# Reshaping a nanobody against a KH domain protein

A tryptophan sits on a strand of our target, a KH domain-containing protein from an Acidimicrobiaceae bacterium. Glutamates lie along the same strand, and a helix and an acidic loop complete the site.

Target: MSDEQDFNTVEPEPTQAINLLTYLGHSMVSANEAVEVEWTRTGNTVKFTVYVPSADMGKVIGKGGRIANAIRTLVRVAGAKDGVETSVEFSEAR

Starting nanobody: QVQLVESGGGLVQTGGSLRLSCAASGRTSSVYSMGWFRQAPGKEREFVSSIRLRSGLTFYANSVKGRFTISRDNAKNTVYLQMNSLKAEDTAVYYCAAGTNRGVVGLTPGRADYWGQGTQVTVSS

Predicted structure:
Amino acid sequence: MSDEQDFNTVEPEPTQAINLLTYLGHSMVSANEAVEVEWTRTGNTVKFTVYVPSADMGKVIGKGGRIANAIRTLVRVAGAKDGVETSVEFSEAR
Amino acid sequence: QVQLVESGGGLVQTGGSLRLSCAASGRTSSVYSMGWFRQAPGKEREFVSSIRLRSGLTFYANSVKGRFTISRDNAKNTVYLQMNSLKAEDTAVYYCAAGTNRGVVGLTPGRADYWGQGTQVTVSS
Repeated sequence: MSDEQDFNTVEPEPTQAINLLTYLGHSMVSANEAVEVEWTRTGNTVKFTVYVPSADMGKVIGKGGRIANAIRTLVRVAGAKDGVETSVEFSEAR
Repeated sequence: QVQLVESGGGLVQTGGSLRLSCAASGRTSSVYSMGWFRQAPGKEREFVSSIRLRSGLTFYANSVKGRFTISRDNAKNTVYLQMNSLKAEDTAVYYCAAGTNRGVVGLTPGRADYWGQGTQVTVSS
């Protein structure tokens, strides 16, 4: 059994939240490569940043922020399955 | 340092299959994502597929969904790309890439820290 060349497997990832947020982001913006998702973890809180092309930002935010808030609610439910609290920020693509 | 070595490329008929392998060595514990890009002559390098090594989450370019499957063998520090139903437009040099930023979900050319030398895939009719 190789042990010193193994990939990094010791840190748990918020897999349910990652999968859901990535799916939602790609569903609202037409190409996989147009949307990037990053996350950081501090304690029991995972902060997601979703980078969206500026032309598509209105679709992701929605009128009065309603779409963004719906996304945050769904990700919070998925985050609970991962055992974490979540926050989701939307930013213009780099 | 991480070294990536691709293998499995070759010449295949339209409709055929190939399986690419990418073996990682060195400080592989720092790698969180691996994946594949391809570049045809005169075209820009394009994303094909990636996998998050810890969780197994996979991502695919739309042009390959349903035909290509990425997988991993973490014990061997190796990822695979099973390419089925190959088309002429799949002809390219295929590059393995690795990302070391834990927090970056996908793999893009700007977020890939290590690259292999490439393996040629040629699909003839």

All structures and binding outcomes here are computed, not measured. Numbering runs sequentially along each chain, without an antibody scheme. Mutations are always in the binder, and each design is built on and compared with the reference, the best design so far.

## Y32R/V104W/V105Y

Q: In CDR1, Y32 grazes target E13. In CDR3, V104 rests against target E38, while V105 contacts target I18 and V37, pairing backbones with the latter. What happens to binding with Y32R/V104W/V105Y?

A: Predicted binding decreases, and no reliable pose emerges. Two large aromatics may crowd the strand, though Y32R could contribute.

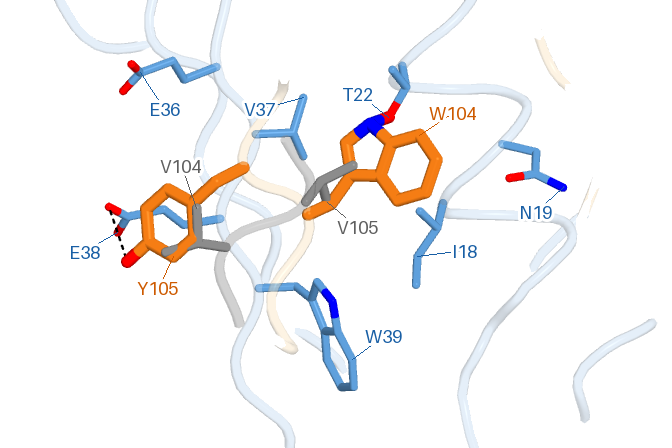
V105Y and V104W near target I18 and E36 to W39, with old side chains gray, new ones orange and target residues blue. In every panel, a dashed line is a polar contact in that particular model; only those that persist from model to model count as bonds in the text.

## L53F/G103Y

Q: L53 in CDR2 has no steady partner, and G103 pairs backbones with target W39. True or false: L53F/G103Y weakens binding.

A: False; predicted binding is about the same. Y103 keeps the backbone bond and leans on W39, while F53 stays unengaged. Contacts gained and lost elsewhere may cancel out.

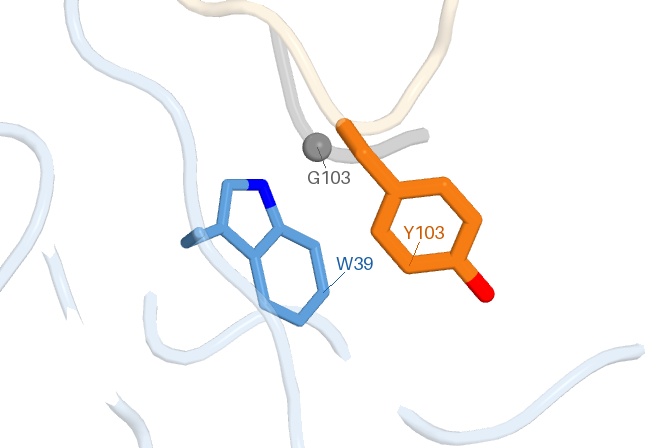
G103Y beside target W39.

## L53E/R54L

Q: L53 is unengaged, and R54 lies against target V10. Is the complex more or less stable with L53E/R54L?

A: About equally stable, the model says. E53 finds no partner and L54 only brushes target E13, suggesting the V10 contact is dispensable.

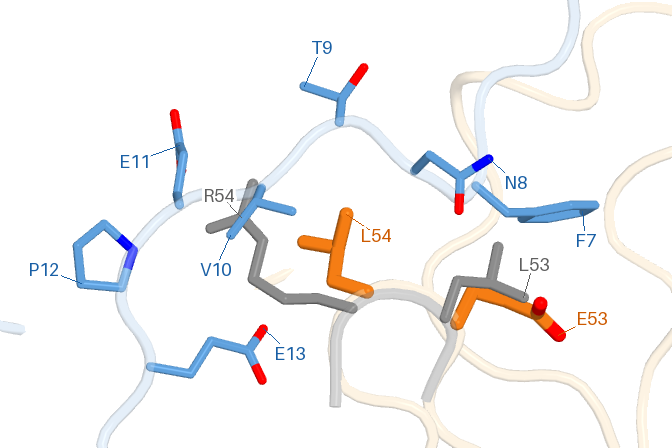
R54L and L53E near target F7 to E13.

## L57N/G103N/G106P

Q: L57 in CDR2 contacts target helix residues T15, I18 and N19. G103 pairs with target W39, and G106 skims target V37. Does binding suffer with L57N/G103N/G106P?

A: No, predicted binding improves greatly, and this becomes the reference. The pose shifts, and N57 hydrogen-bonds to N19. N103 keeps the backbone pairing and adds packing and hydrogen bonds to W39's backbone and side chain. P106 makes little contact but may stiffen CDR3. The new bonds plausibly help, though no mutation can be credited alone.

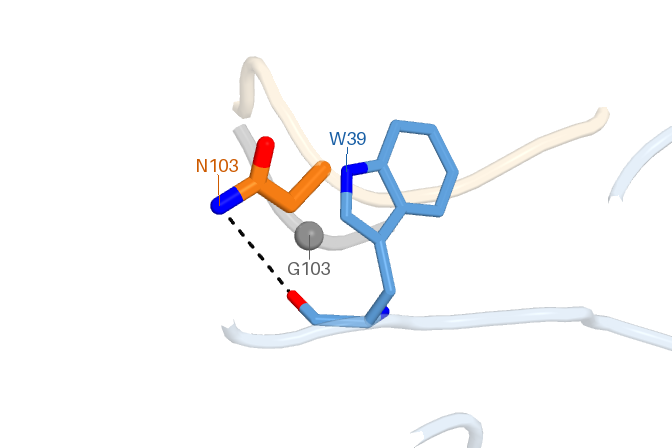
G103N beside target W39.

## N57K/N103P/V104S

Q: N57 bonds to target N19, N103 to target W39, and V104 contacts target E38. How does N57K/N103P/V104S affect the bound state?

A: It is predicted to be greatly destabilised, with no dependable pose. Proline lacks a backbone NH, so it may break the strand pairing, and lysine may fit the helix poorly.

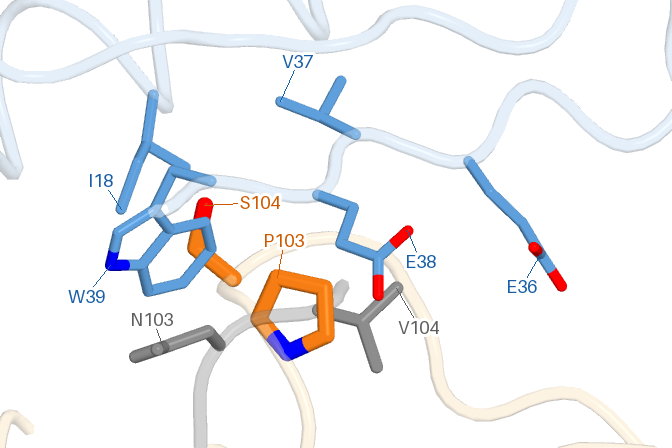
N103P and V104S overlaid on the reference pose, near target I18 and E36 to W39.

## R52N/N103T

Q: R52 in CDR2 forms a salt bridge with target E13, and N103 bonds to target W39. What does R52N/N103T do to binding?

A: Predicted binding falls sharply, and the model cannot place the binder with confidence. Neutral asparagine cannot form a salt bridge, a plausible cause, although threonine may share the blame.

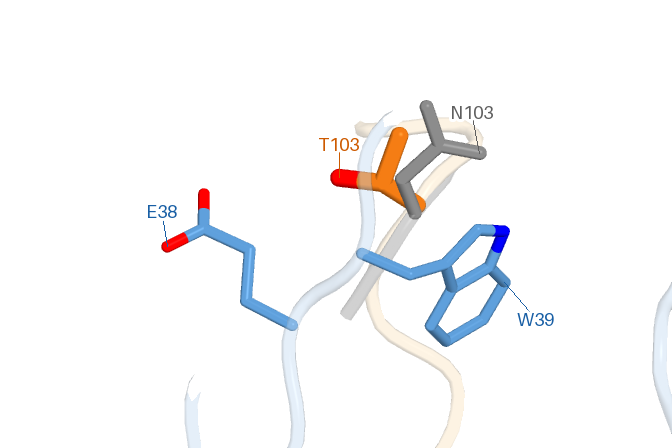
N103T overlaid on the reference pose, near target E38 and W39.

## S29R/V104G/R111K

Q: S29 in CDR1 grazes target Q5, V104 contacts target E38, and R111 in CDR3 forms salt bridges with target E36 and E38. True or false: S29R/V104G/R111K binds less well.

A: False; it is predicted to bind about as well. R29 gains a salt bridge with target D3 and a backbone hydrogen bond with target D6. That may offset G104 losing its packing and K111 bridging only to E38.

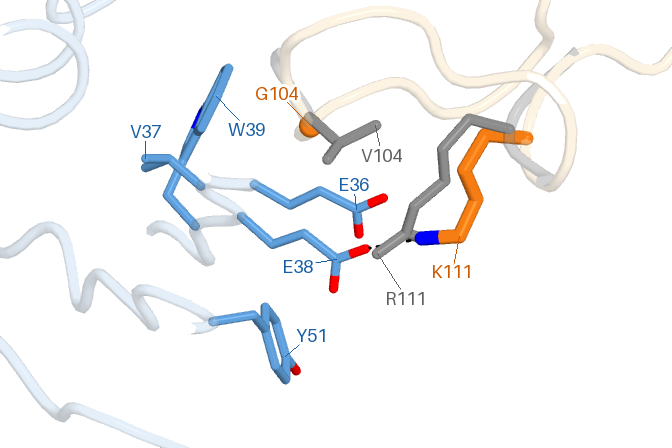
R111K and V104G near target E36 to W39 and Y51.

## T108S/R111W

Q: T108 in CDR3 hydrogen-bonds to target E36, and R111 bridges to target E36 and E38. Is the complex more or less stable with T108S/R111W?

A: Computed stability is about equal. The pose shifts, S108 keeps the hydrogen bond through its hydroxyl, and W111 has no lasting contact. The salt bridges seem expendable here, perhaps because new contacts, including R52 against target W39, compensate.

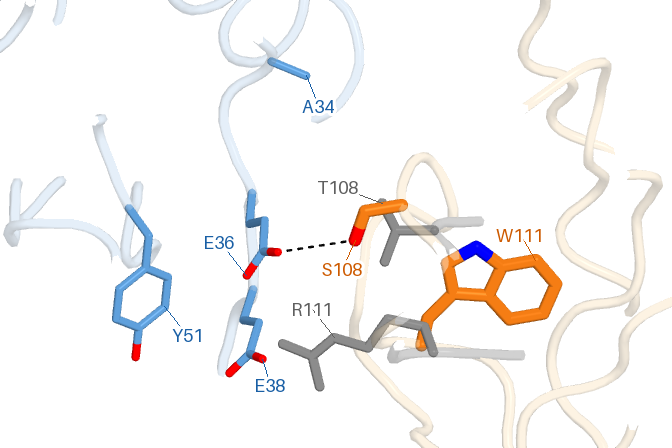
T108S and R111W near target A34, E36, E38 and Y51.

## N101Y/N103F

Q: N101 in CDR3 brushes target E38, while N103 bonds to target W39. Does binding suffer with N101Y/N103F?

A: Yes, predicted binding suffers badly, leaving no credible pose. Phenylalanine cannot make asparagine's side-chain hydrogen bonds. Tyrosine fitted at 103 in the starting design, so bulk there is unlikely to be the whole story.

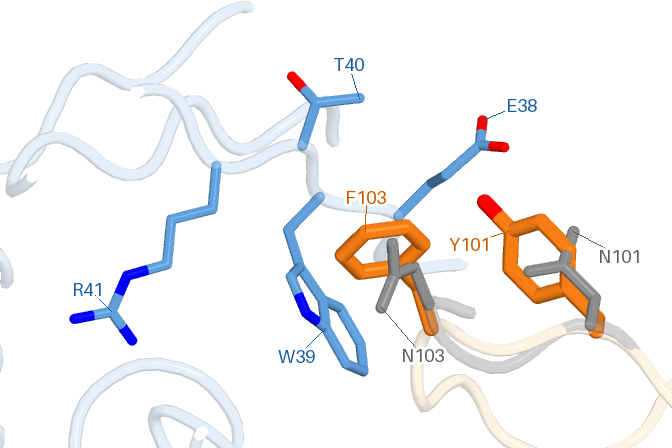
N103F and N101Y overlaid on the reference pose, near target E38 to R41.

## S29D/R111Q

Q: S29 skims target Q5, and R111 bridges to target E36 and E38. What is the impact of S29D/R111Q on the bound state?

A: The model destabilises it greatly. The pose shifts, D29 has no partner, Q111 only grazes E36, and T108 loses E36. Since R111W was tolerated, lost salt bridges are an incomplete explanation; the target's acidic loop may also repel D29.

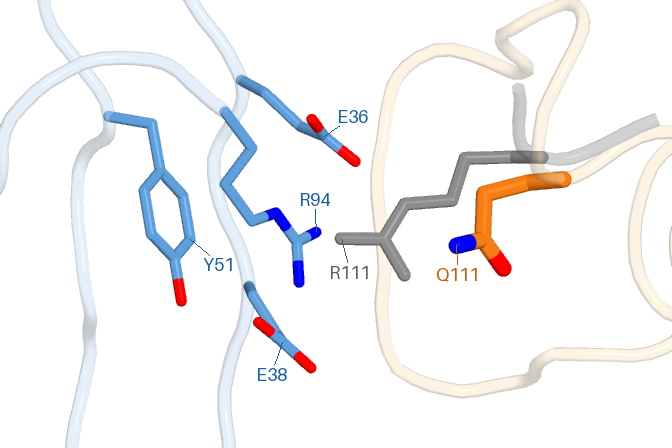
R111Q near target E36, E38, Y51 and R94.

## R54H/V104I

Q: R54 now has no steady contact, and V104 rests against target E38. What happens to binding with R54H/V104I?

A: Predicted binding increases, giving a new reference. I104 reaches both target E36 and E38, while H54 lightly touches target F7, V10 and E11. Isoleucine's extra carbon may cover the glutamate stems better, even though R111 loses its bridge to E38.

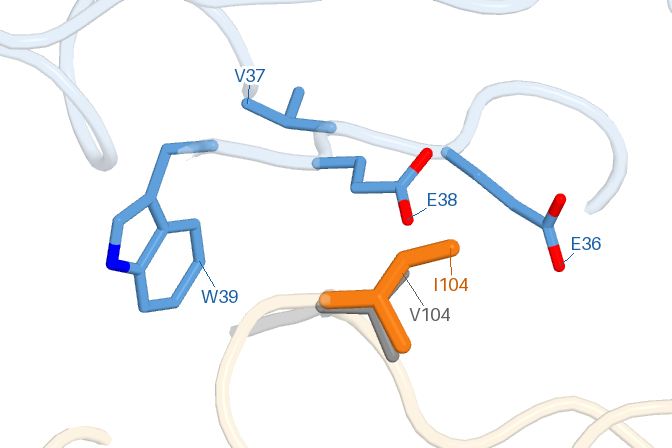
V104I beside target E36 to W39.

## Y32W/N103T/I104A

Q: Y32 is unengaged, N103 bonds to target W39, and I104 spans target E36 and E38. True or false: Y32W/N103T/I104A binds less well.

A: True, predicted binding is weaker. The pose shifts and W32 just reaches target E13. T103 keeps the bonds to W39's backbone but loses the one to its side chain. A104 contacts only E38, and T108 loses its bond to E36. A looser hold on the strand is the likely cost.

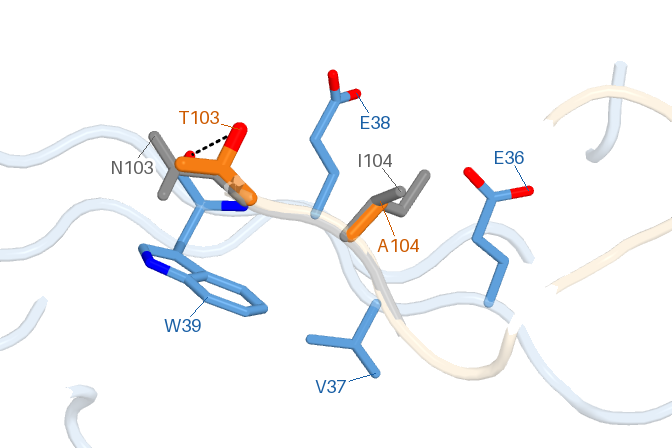
N103T and I104A beside target E36 to W39.

## H54R/N101A

Q: H54 grazes target F7, V10 and E11, and N101 grazes target E38. Is the complex more or less stable with H54R/N101A?

A: More stable in the prediction, so this becomes the reference. The restored R54 now lies against target T9 and E11 and pairs backbones with E11, while A101 has no steady contact. Earlier references had R54 without this pairing, so the gain may depend on N101A or I104.

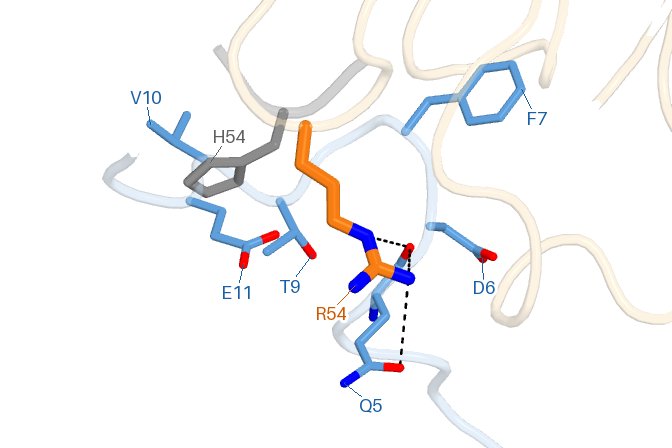
H54R near target Q5 to F7 and T9 to E11.

## T28K/S29Y/S55L

Q: In CDR1, T28 brushes target D6 and S29 target Q5. In CDR2, S55 hydrogen-bonds to target E13. Does binding suffer with T28K/S29Y/S55L?

A: Yes, predicted binding suffers heavily. K28 still only brushes D6, and Y29 settles against it. L55 touches E13 but has no hydroxyl for the hydrogen bond, the likeliest loss.

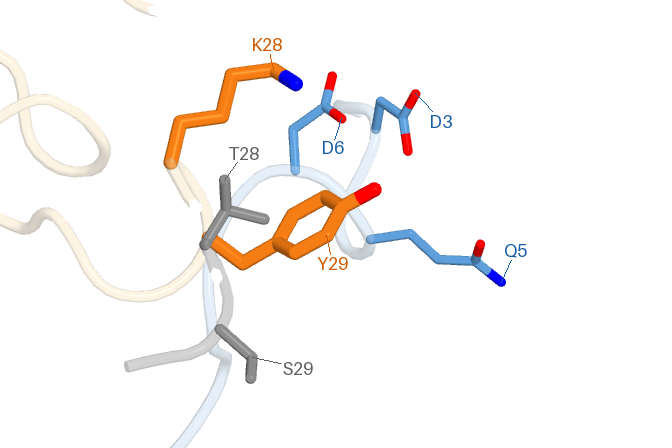
S29Y and T28K near target D3, Q5 and D6.

## R52K/R54V

Q: R52 bridges to target E13 and contacts target W39, while R54 lies along target T9 and E11. How does R52K/R54V affect the bound state?

A: It is strongly destabilised in the model, which finds no convincing pose. Lysine keeps the charge but lacks arginine's flat, multi-donor tip. Position 54 accepted leucine and histidine earlier, which points toward R52K, though R54 has since gained contacts.

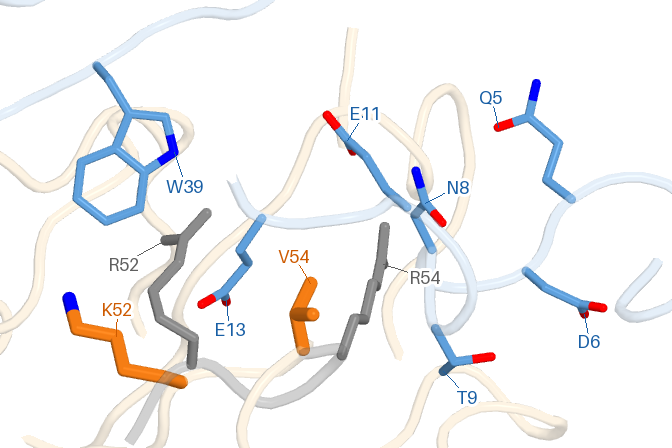
R54V and R52K near the target loop from Q5 to E13, and W39.

## T28Y/S55K

Q: T28 skims target D6, and S55 hydrogen-bonds to target E13. What does T28Y/S55K do to binding?

A: Predicted binding drops steeply. The pose shifts, Y28 has no partner, and K55 touches E13 without a hydrogen bond or salt bridge. A small hydroxyl seems to suit this spot better than a long side chain, although both designs replacing S55 also change T28.

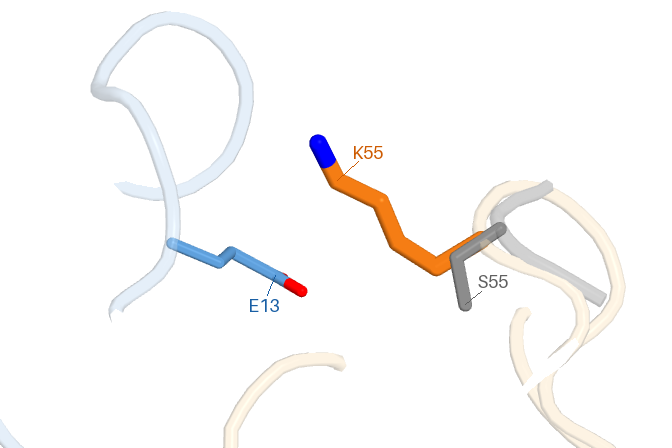
S55K near target E13, with the old binder overlaid on the new pose.

## N103S/R111V

Q: N103 rests against target W39 and bonds to its backbone, while R111 bridges to target E36. True or false: N103S/R111V binds less well.

A: True, predicted binding is far weaker, with no trustworthy pose. Serine may be too short to replace asparagine, and valine cannot form the salt bridge, so two holds on the strand may loosen together.

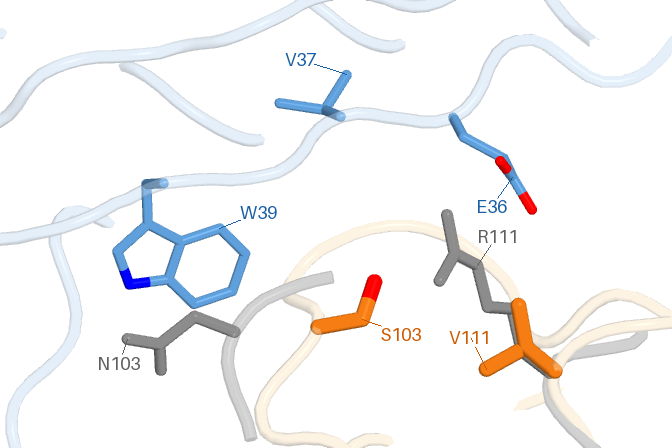
N103S and R111V overlaid on the reference pose, near target E36, V37 and W39.

## What this target wants

The best design carries L57N/N101A/G103N/V104I/G106P. It is predicted to bind far better than the start, with moderate confidence in the interface.

Final nanobody: QVQLVESGGGLVQTGGSLRLSCAASGRTSSVYSMGWFRQAPGKEREFVSSIRLRSGNTFYANSVKGRFTISRDNAKNTVYLQMNSLKAEDTAVYYCAAGTARNIVPLTPGRADYWGQGTQVTVSS

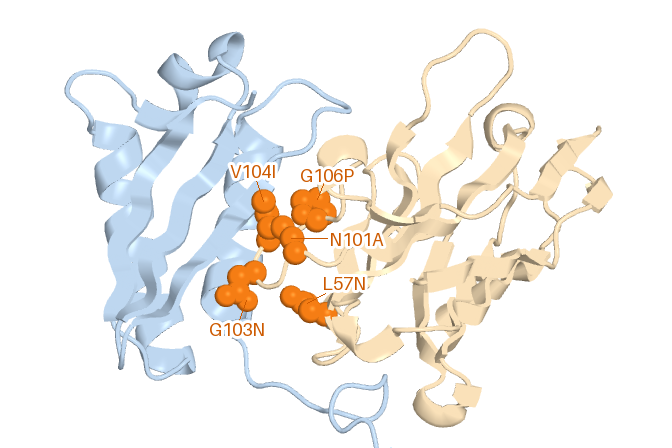
The final complex, with the target pale blue, the binder pale orange and side chains that differ from the start as orange spheres.

The predictions favor a CDR3 that pairs backbones with the target strand, N103 with W39 and V105 with V37. They favor asparagine at 103, a medium aliphatic side chain at 104, and a hydroxyl at 108 for target E36, alongside A101 and P106. R111 adds a salt bridge but is sometimes replaceable.

In CDR2, they favor arginine at 52 and serine at 55 for target E13, arginine at 54 along target T9 and E11, and asparagine at 57 for target N19. The aromatic F59 covers target I18 and T22.

The predictions disfavor replacing R52, S55 or N103, placing large aromatics at both 104 and 105, and adding an acid at 29. Every design changes several residues, so these preferences are inferred from combinations.